Substitutions in a minibinder against beta-hydroxyacyl-ACP dehydratase

The target is beta-hydroxyacyl-ACP dehydratase from an Elusimicrobiota bacterium.

Target sequence: MALKPEDIPVQELLPHRWPAIMIDALLEACPERGVAAKTFRRQDYGLDGDAVCESALVECVAQTTAAFFGYNCRSKPGGSGLGFLAGLSSFSFSRRARVNEPLVIEAQVIRALGPMFIVKGRVLAGQESVAEGEIKIYLQNEKV

Starting binder sequence: SEERKTYKEKNGDVSVTQTLYKENGIRKLDMLVVPKGPVPYVAVIPYKDENGEMRLLITILPQ

Predicted complex (target, then binder):
């Protein structure tokens, strides 16, 4: 029986630590899709006063992706695949998220091109989509 | 014009350019991350420095 994603501390899924870590928990994971939770607090990086900077939400999407990749690779020594956010164009924001506002981050692989992955991301506050777009993730192959 | 901001930062072998702008009333972000070789994870996180200026924290993990 595999552990549910939400029962695994994010520190076991990602190498990121404070102040770089930008998700609180992985809520759902399947081979090409993940859902994470994040609520920004006043001590977090990524803020402009009480507002969440746009690029901090993009980092949430990237880390959600890395986390569900890591969840799917838990049987390997070292825990997860290696990858980085290579870039993005025209990621859109309908408004800024706020401090203490609970957020849900959705990440869905929509295309794989060798080591390059196109991931559709959305950030939700309740039922409201506050940010969405596509990111490019470069994933280094694990041979074992 | 006042809505277009470009941020450039480097940390060792990684450089990042991101541009925040407005198009048809919608805020948008472009970003390019350029490593000088294999890197496992790169996190790019905005923050305000001690002078109130917006900067980007580039974290390369693990090294």
């Amino acid at each position: 029986m595999a552990l549910k994603p939400e029962d695994i501390p994010v520190q076991e899924l990602l190498p990121h630590r404070w102040p770089a870590i930008m998700i609180d928990a992985l809520l759902e994971a399947c081979p090409e899709r993940g859902v994470a939770a994040k609520t920004f607090r006043r001590q977090d990086y990524g803020l402009d006063g009480d507002a969440v900077c746009e690029s901090a939400l993009v980092e949430c999407v990237a880390q959600t992706t890395a986390a569900f990749f890591g969840y799917n690779c838990r049987s390997k020594p070292g825990g997860s695949g290696l990858g980085f956010l290579a870039g993005l164009s025209s990621f859109s924001f309908s408004r800024r998220a706020r401090v203490n506002e609970p957020l849900v981050i959705e990440a869905q692989v929509i295309r794989a091109l060798g080591p390059m992955f196109i991931v559709k991301g959305r950030v939700l506050a309740g039922q409201e989509s506050v940010a969405e777009g596509e990111i490019k993730i470069y994933l280094q192959n694990e041979k074992v | 014009s006042e809505e277009r901001k470009t941020y450039k930062e480097k940390n060792g072998d990684v450089s990042v350019t991101q541009t925040l702008y407005k198009e048809n009333g919608i805020r948008k972000l472009d970003m390019l991350v350029v490593p000088k070789g294999p890197v496992p994870y790169v996190a790019v996180i905005p923050y305000k420095d001690e002078n109130g200026e917006m900067r980007l924290l580039i974290t390369i993990l693990p090294q």

All structures and binding outcomes here are computed predictions, untested by experiment.

1. The starting design is the reference for A43S, I45K, P46Y and L56K. Binder I45 rests against target A20, M22, Y45 and E59, and binder P46 against target G46, C53, S55 and A56; the other two make only glancing contact. Once these substitutions are in the sequence, predicted affinity is far lower. No reliable pose emerges, possibly because a charge and a bulky ring disrupt closely packed sites.

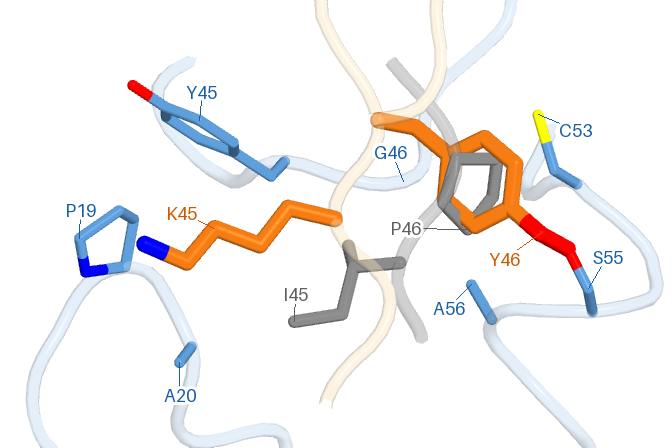
Binder P46Y and I45K near target A20, Y45, G46 and S55, with old side chains gray, new ones orange and target residues blue. These views use one predicted model apiece and draw its polar contacts as dashes; a bond that most other predictions lack is treated as absent in the text.

2. This variant combines R27G, V39F, V44A and I45N. Binder R27 forms a salt bridge with target E54, binder V39 touches target F84, and binder V44 hydrogen-bonds through its backbone to target E59, which binder I45 also contacts. In a word, the prediction is worse, and by a wide margin. The binder cannot be placed with confidence; losing the salt bridge and nonpolar packing could both contribute.

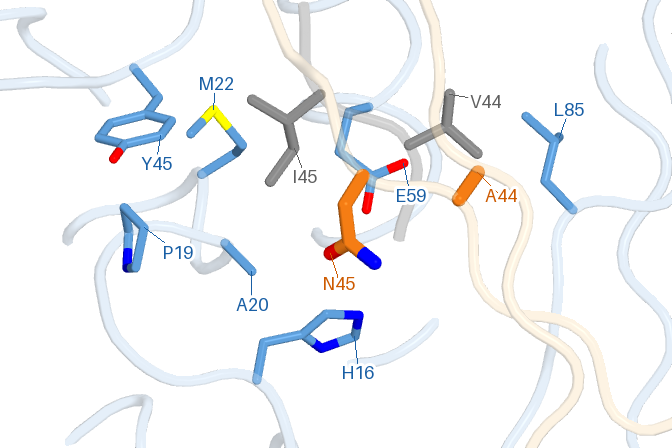
Binder I45N and V44A near target A20, M22, Y45 and E59.

3. L61Y alone replaces a strand 5 leucine lying against target P15 and H16. Evaluated for its effect on predicted binding, the substitution is favorable. Tyrosine keeps both contacts and adds a hydrogen bond to the backbone of target R17, suggesting that a ring with a polar tip suits this loop. The variant becomes the reference.

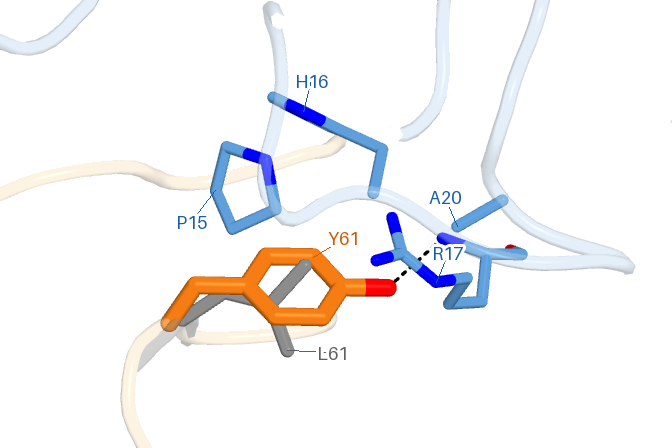
Binder L61Y near target P15, H16 and R17.

4. M31R, V34I and P35I all lie in strand 3. Binder M31 contacts target L88 and pairs with its backbone, binder V34 has no steady partner, and binder P35 touches target F84. Modelled against the target, the variant shows a gain in affinity and becomes the reference. The arginine forms a salt bridge with target E59, contacts target V58 and bonds to the backbones of target S55 and S89. Binder I34 only grazes target L85, whereas binder I35 lies against target F84 and L85 and pairs with the latter's backbone. Charge pairing and a backbone NH, which proline lacks, may both help, but neither effect is isolated.

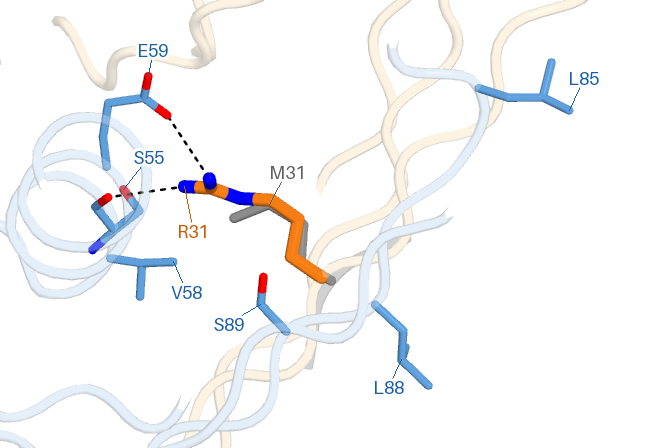
Binder M31R near target S55, V58, E59 and S89.

5. Next come L29M, L32F, A43G and I45L. Binder L29 contacts target E54, S55, V58 and F93, binder L32 meets target L88, and binder A43 skirts the patch around target A20 that binder I45 occupies. The set appears detrimental to predicted binding. Methionine keeps the old contacts, but phenylalanine loses target L88, and binder L45 loses target Y45 and E59. Side-chain shape therefore seems to matter as well as hydrophobicity.

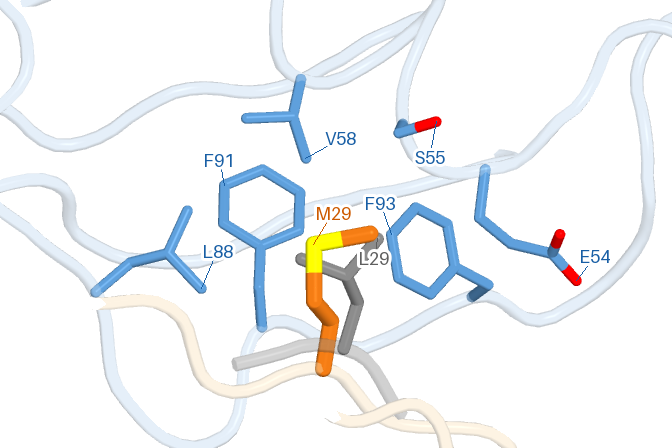
Binder L29M near target E54, S55, V58 and F93.

6. R27F, Y41I, V44R and T59V replace residues that contact, respectively, target E54, the P15 and H16 pair, E59 and A20. With these in place, expected affinity is much lower. No dependable pose is found, so the cause is uncertain, although phenylalanine cannot preserve the salt bridge to target E54.

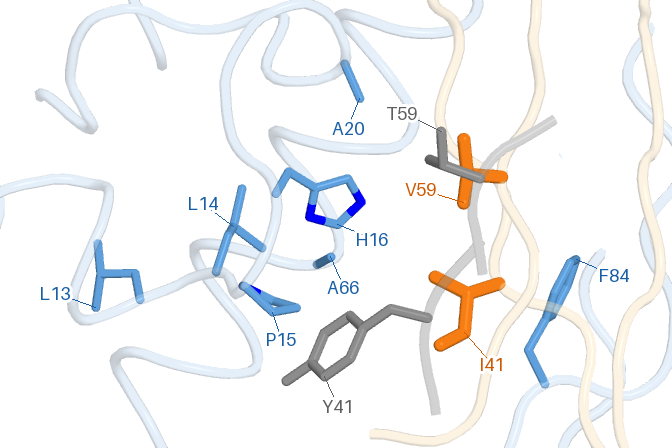
Binder Y41I and T59V, overlaid on the reference pose, near target P15, H16 and A20.

7. K28V, L29Q and R31E alter strand 3, where the lysine touches target S92, the leucine sits against target V58 and F93, and the arginine pairs with target E59. Summed up briefly, predicted binding is far worse. Valine barely reaches target S92, glutamine loses target V58, and glutamate keeps only the backbone pairing with target S89. An acid near target E59 is probably repelled, and a polar amide may fit poorly between nonpolar side chains.

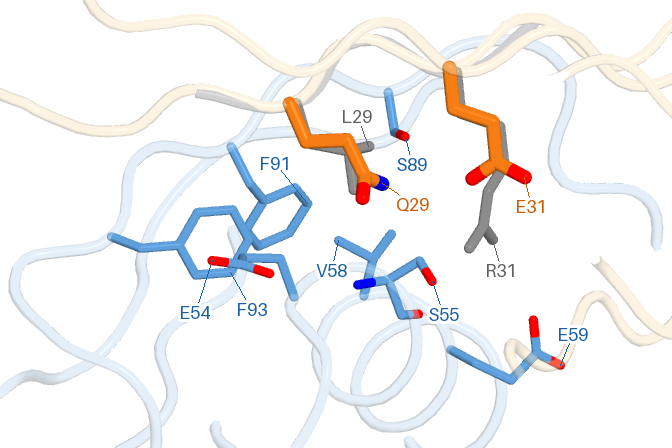
Binder L29Q and R31E near target V58, E59, S89 and F93.

8. L32Q, A43R and I45W replace the leucine on target L88, the alanine near target H16, and the isoleucine on target A20, M22, Y45 and E59. Assessed for their effect on binding, they are predicted to be strongly unfavorable. The pose shifts: arginine reaches target P15 and H16, but glutamine leaves target L88 and tryptophan retains only target A20. The larger side chains may be pushing the binder out of position.

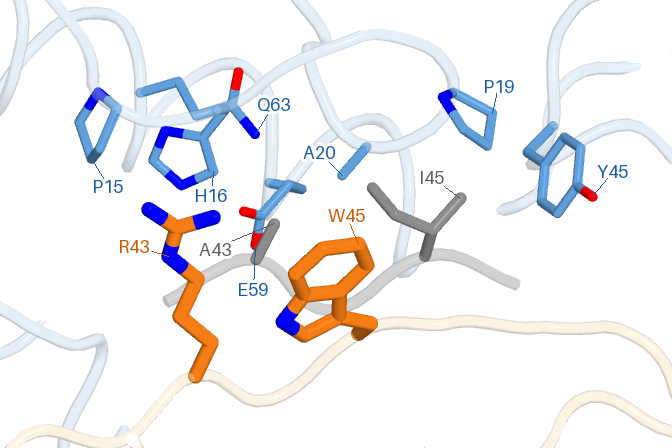
Binder I45W and A43R near target P15, H16, A20 and Y45.

9. This variant carries D30S, V42I and L57I. The aspartate hydrogen-bonds to target S90, the valine touches target F84, and the leucine touches target Y45. Against the target, it shows a large computed loss in affinity. There is no trustworthy pose, and the contacts do not explain why such modest changes cost so much.

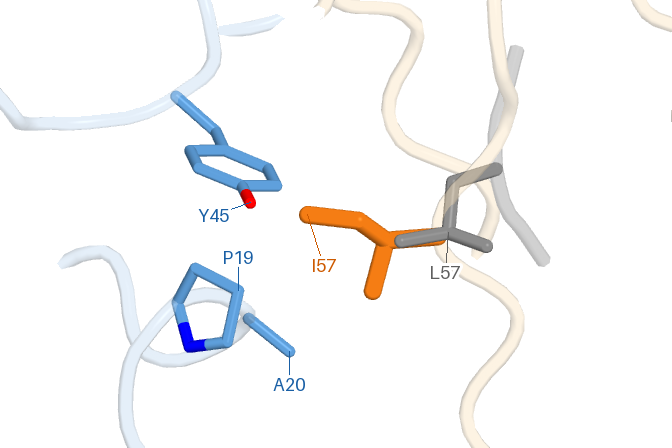
Binder L57I near target P19, A20 and Y45.

10. K28Q, D30N, I35M and A43K are made together. The first three positions contact the target strands at S92, S90, and F84 and L85, while binder A43 brushes target H16, A20, E59 and Q63. The combination appears highly detrimental to modelled binding. No pose is convincing; crowding by lysine where alanine sat is one possible cause.

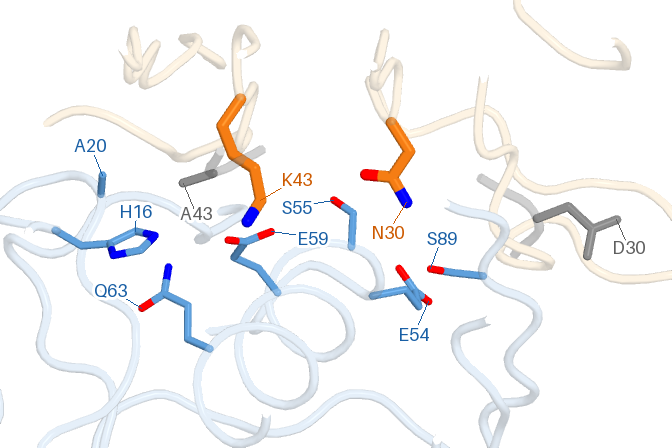
Binder A43K and D30N, overlaid on the reference pose, near target H16, E59, Q63 and S89.

11. L32Y, I34L, I35A and A43E change three residues along target F84, L85 and L88, plus the alanine near target E59. Once they are introduced, predicted affinity falls steeply. The model settles on no clear arrangement. Alanine may be too short to cover target F84 and L85, and glutamate could repel target E59.

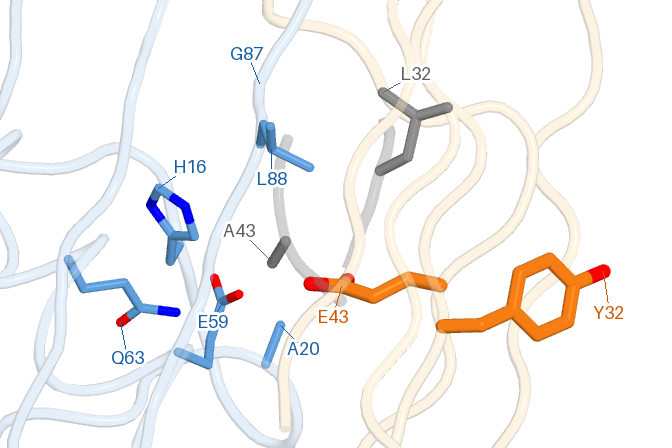
Binder L32Y and A43E, overlaid on the reference pose, near target H16, E59 and L88.

12. R31L, V33I, I45V and Y61L affect, in order, the salt bridge to target E59, a contact with target F84, the patch around target M22, and the ring on target P15 and H16. In a word, expected binding is worse. Binder L31 trades the salt bridge for packing on target L85 and L88, and binder I33 moves to target L85. Binder V45 loses target E59, and binder L61 loses target P15. The new nonpolar contacts apparently fail to repay these losses.

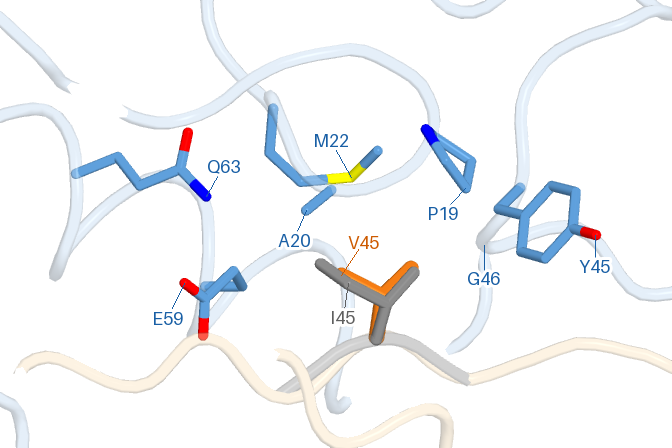
Binder I45V near target A20, M22, Y45 and E59.

13. Here I45V and Y61L accompany P38K and V39T in a binder loop. The proline contacts target G83, Q140 and E142, and binder V39 pairs with the backbone of target F84. Evaluated for binding, the set receives a very unfavorable prediction. No credible pose results. Since variant 12 keeps a pose with the two shared substitutions, the loop changes may add to the damage.

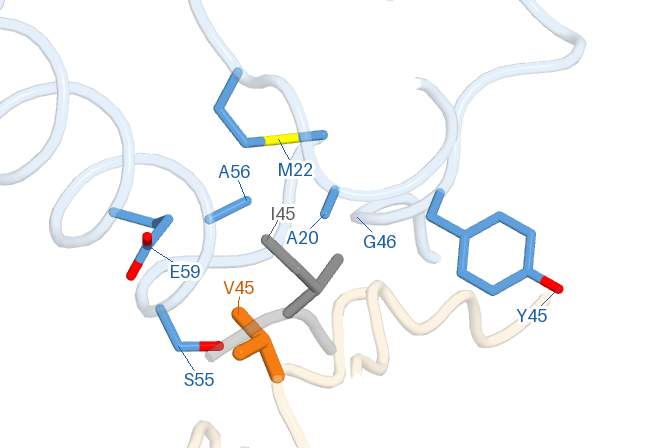
Binder I45V, overlaid on the reference pose, near target A20, M22, Y45 and E59.

14. R27V, P46S and M54V replace the arginine paired with target E54, the proline seated on target G46, C53, S55 and A56, and a methionine grazing target L47 and C53. Modelled against the target, this variant shows a large loss in affinity. It adopts a different pose, with binder V27 on target D48, binder V54 on target E54 and F93, and binder S46 scarcely engaged. The arginine, the proline or both probably help fix the binder's orientation.

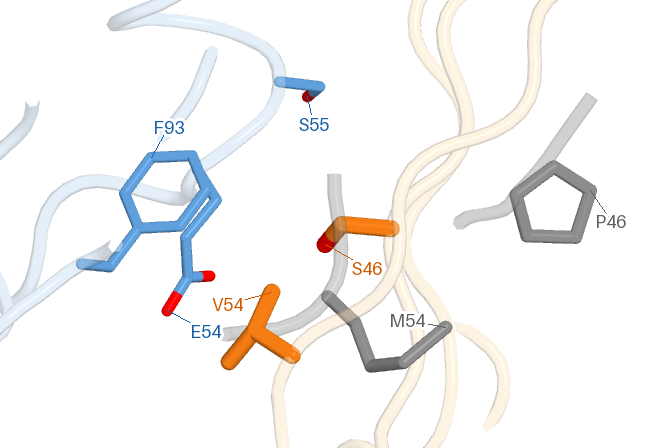
Binder P46S and M54V near target E54, S55 and F93, with the reference overlaid on the variant's pose.

15. Q18M, P40N, T59V and I60E are combined. The glutamine lightly touches target S55, the proline brushes target L82 and G83, the threonine rests on target A20, and the isoleucine has no lasting contact. The set appears beneficial to predicted binding and gives the new reference. Methionine now packs against target S55, while asparagine and valine make only marginal contact and glutamate makes no steady one. These small differences do not clearly explain the gain.

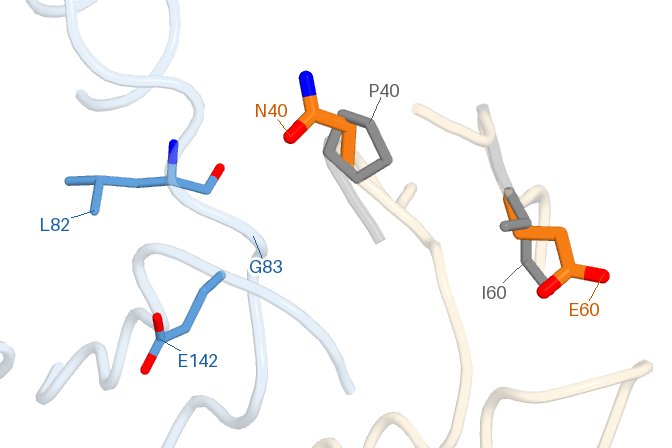
Binder P40N and I60E with target L82, G83 and E142.

16. L29V, V33A, Y41L and I45Y alter four packing residues. Their partners include, respectively, target V58, F84, A66 and M22. Once these substitutions are present, computed affinity is far lower. All four of those contacts disappear, although binder L41 picks up target F84 and binder Y45 picks up target P19. The shortened side chains likely leave gaps, while tyrosine seems to fit the isoleucine's site poorly.

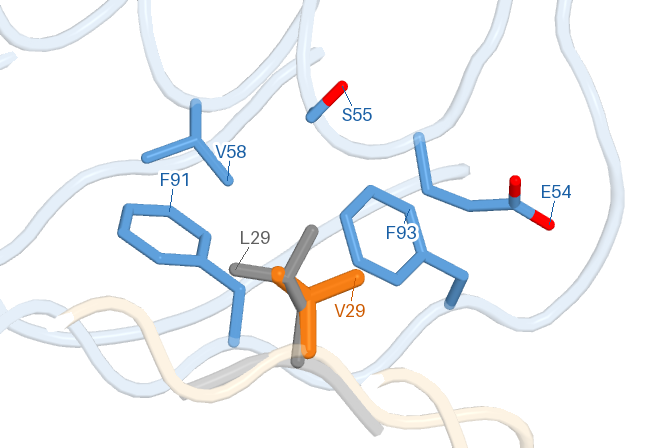
Binder L29V near target E54, S55, V58 and F93.

17. This variant carries R31L, V39T, I45V and Y61I. Binder R31 and I45 both engage target E59, binder V39 skims target G83 and F84, and binder Y61 lies on target P15 and H16. The prediction, in a word, is worse. Threonine gains a backbone hydrogen bond to target Q140 and binder I61 keeps the tyrosine's partners, but leucine turns to target L85 and L88. As in variant 12, binder positions 31 and 45 both lose target E59, a plausible common cause.

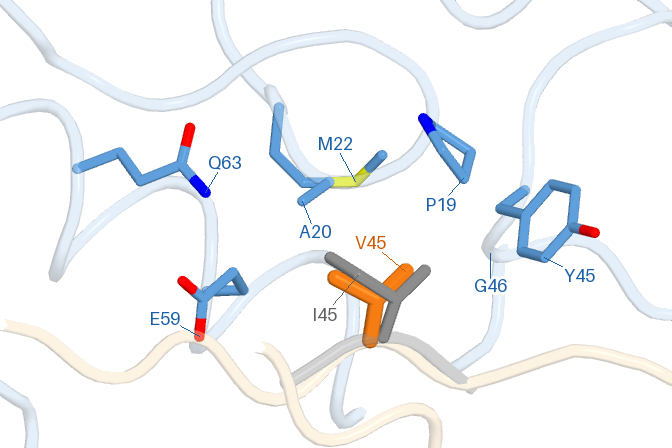
Binder I45V with target A20, M22, Y45 and E59.

The best design is variant 15, predicted to bind far better than the start. It carries L61Y from variant 3 and M31R, V34I and P35I from variant 4, together with Q18M, P40N, T59V and I60E.

Final binder sequence: SEERKTYKEKNGDVSVTMTLYKENGIRKLDRLVIIKGPVNYVAVIPYKDENGEMRLLIVEYPQ

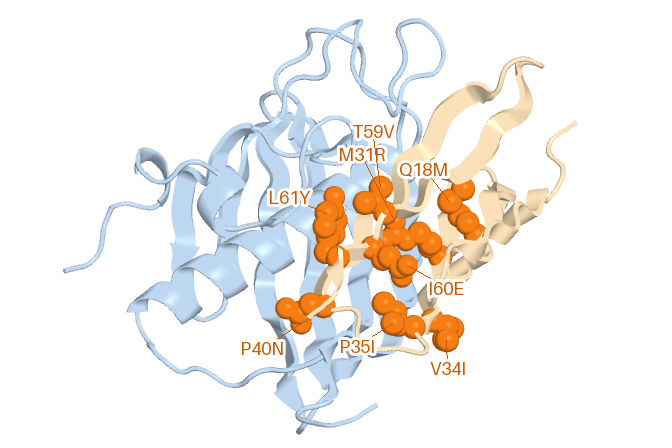
The final complex, with the target pale blue, the binder pale orange and side chains that differ from the start as orange spheres.

The predictions favor a binder whose strand 3 pairs with the target backbone from L85 to F93. Along that strand, they favor arginines at binder positions 27 and 31, opposite target E54 and E59, and aliphatic side chains at binder positions 29, 32, 33 and 35 for target V58, F93, L88, F84 and L85. On strand 4, binder I45 covers target A20, M22, Y45 and E59, and binder P46 sits against target G46. Tyrosines at binder positions 41 and 61 suit the target loop at P15 and H16.

The predictions disfavor every variant that replaces binder R27, L29, A43, I45 or P46, or gives up binder R31. Because those substitutions always come in groups, the individual preferences remain inferences. They suggest keeping the salt bridges and avoiding an acid near target E59, bulk at binder position 43, and polar or reshaped side chains in the closely packed sites.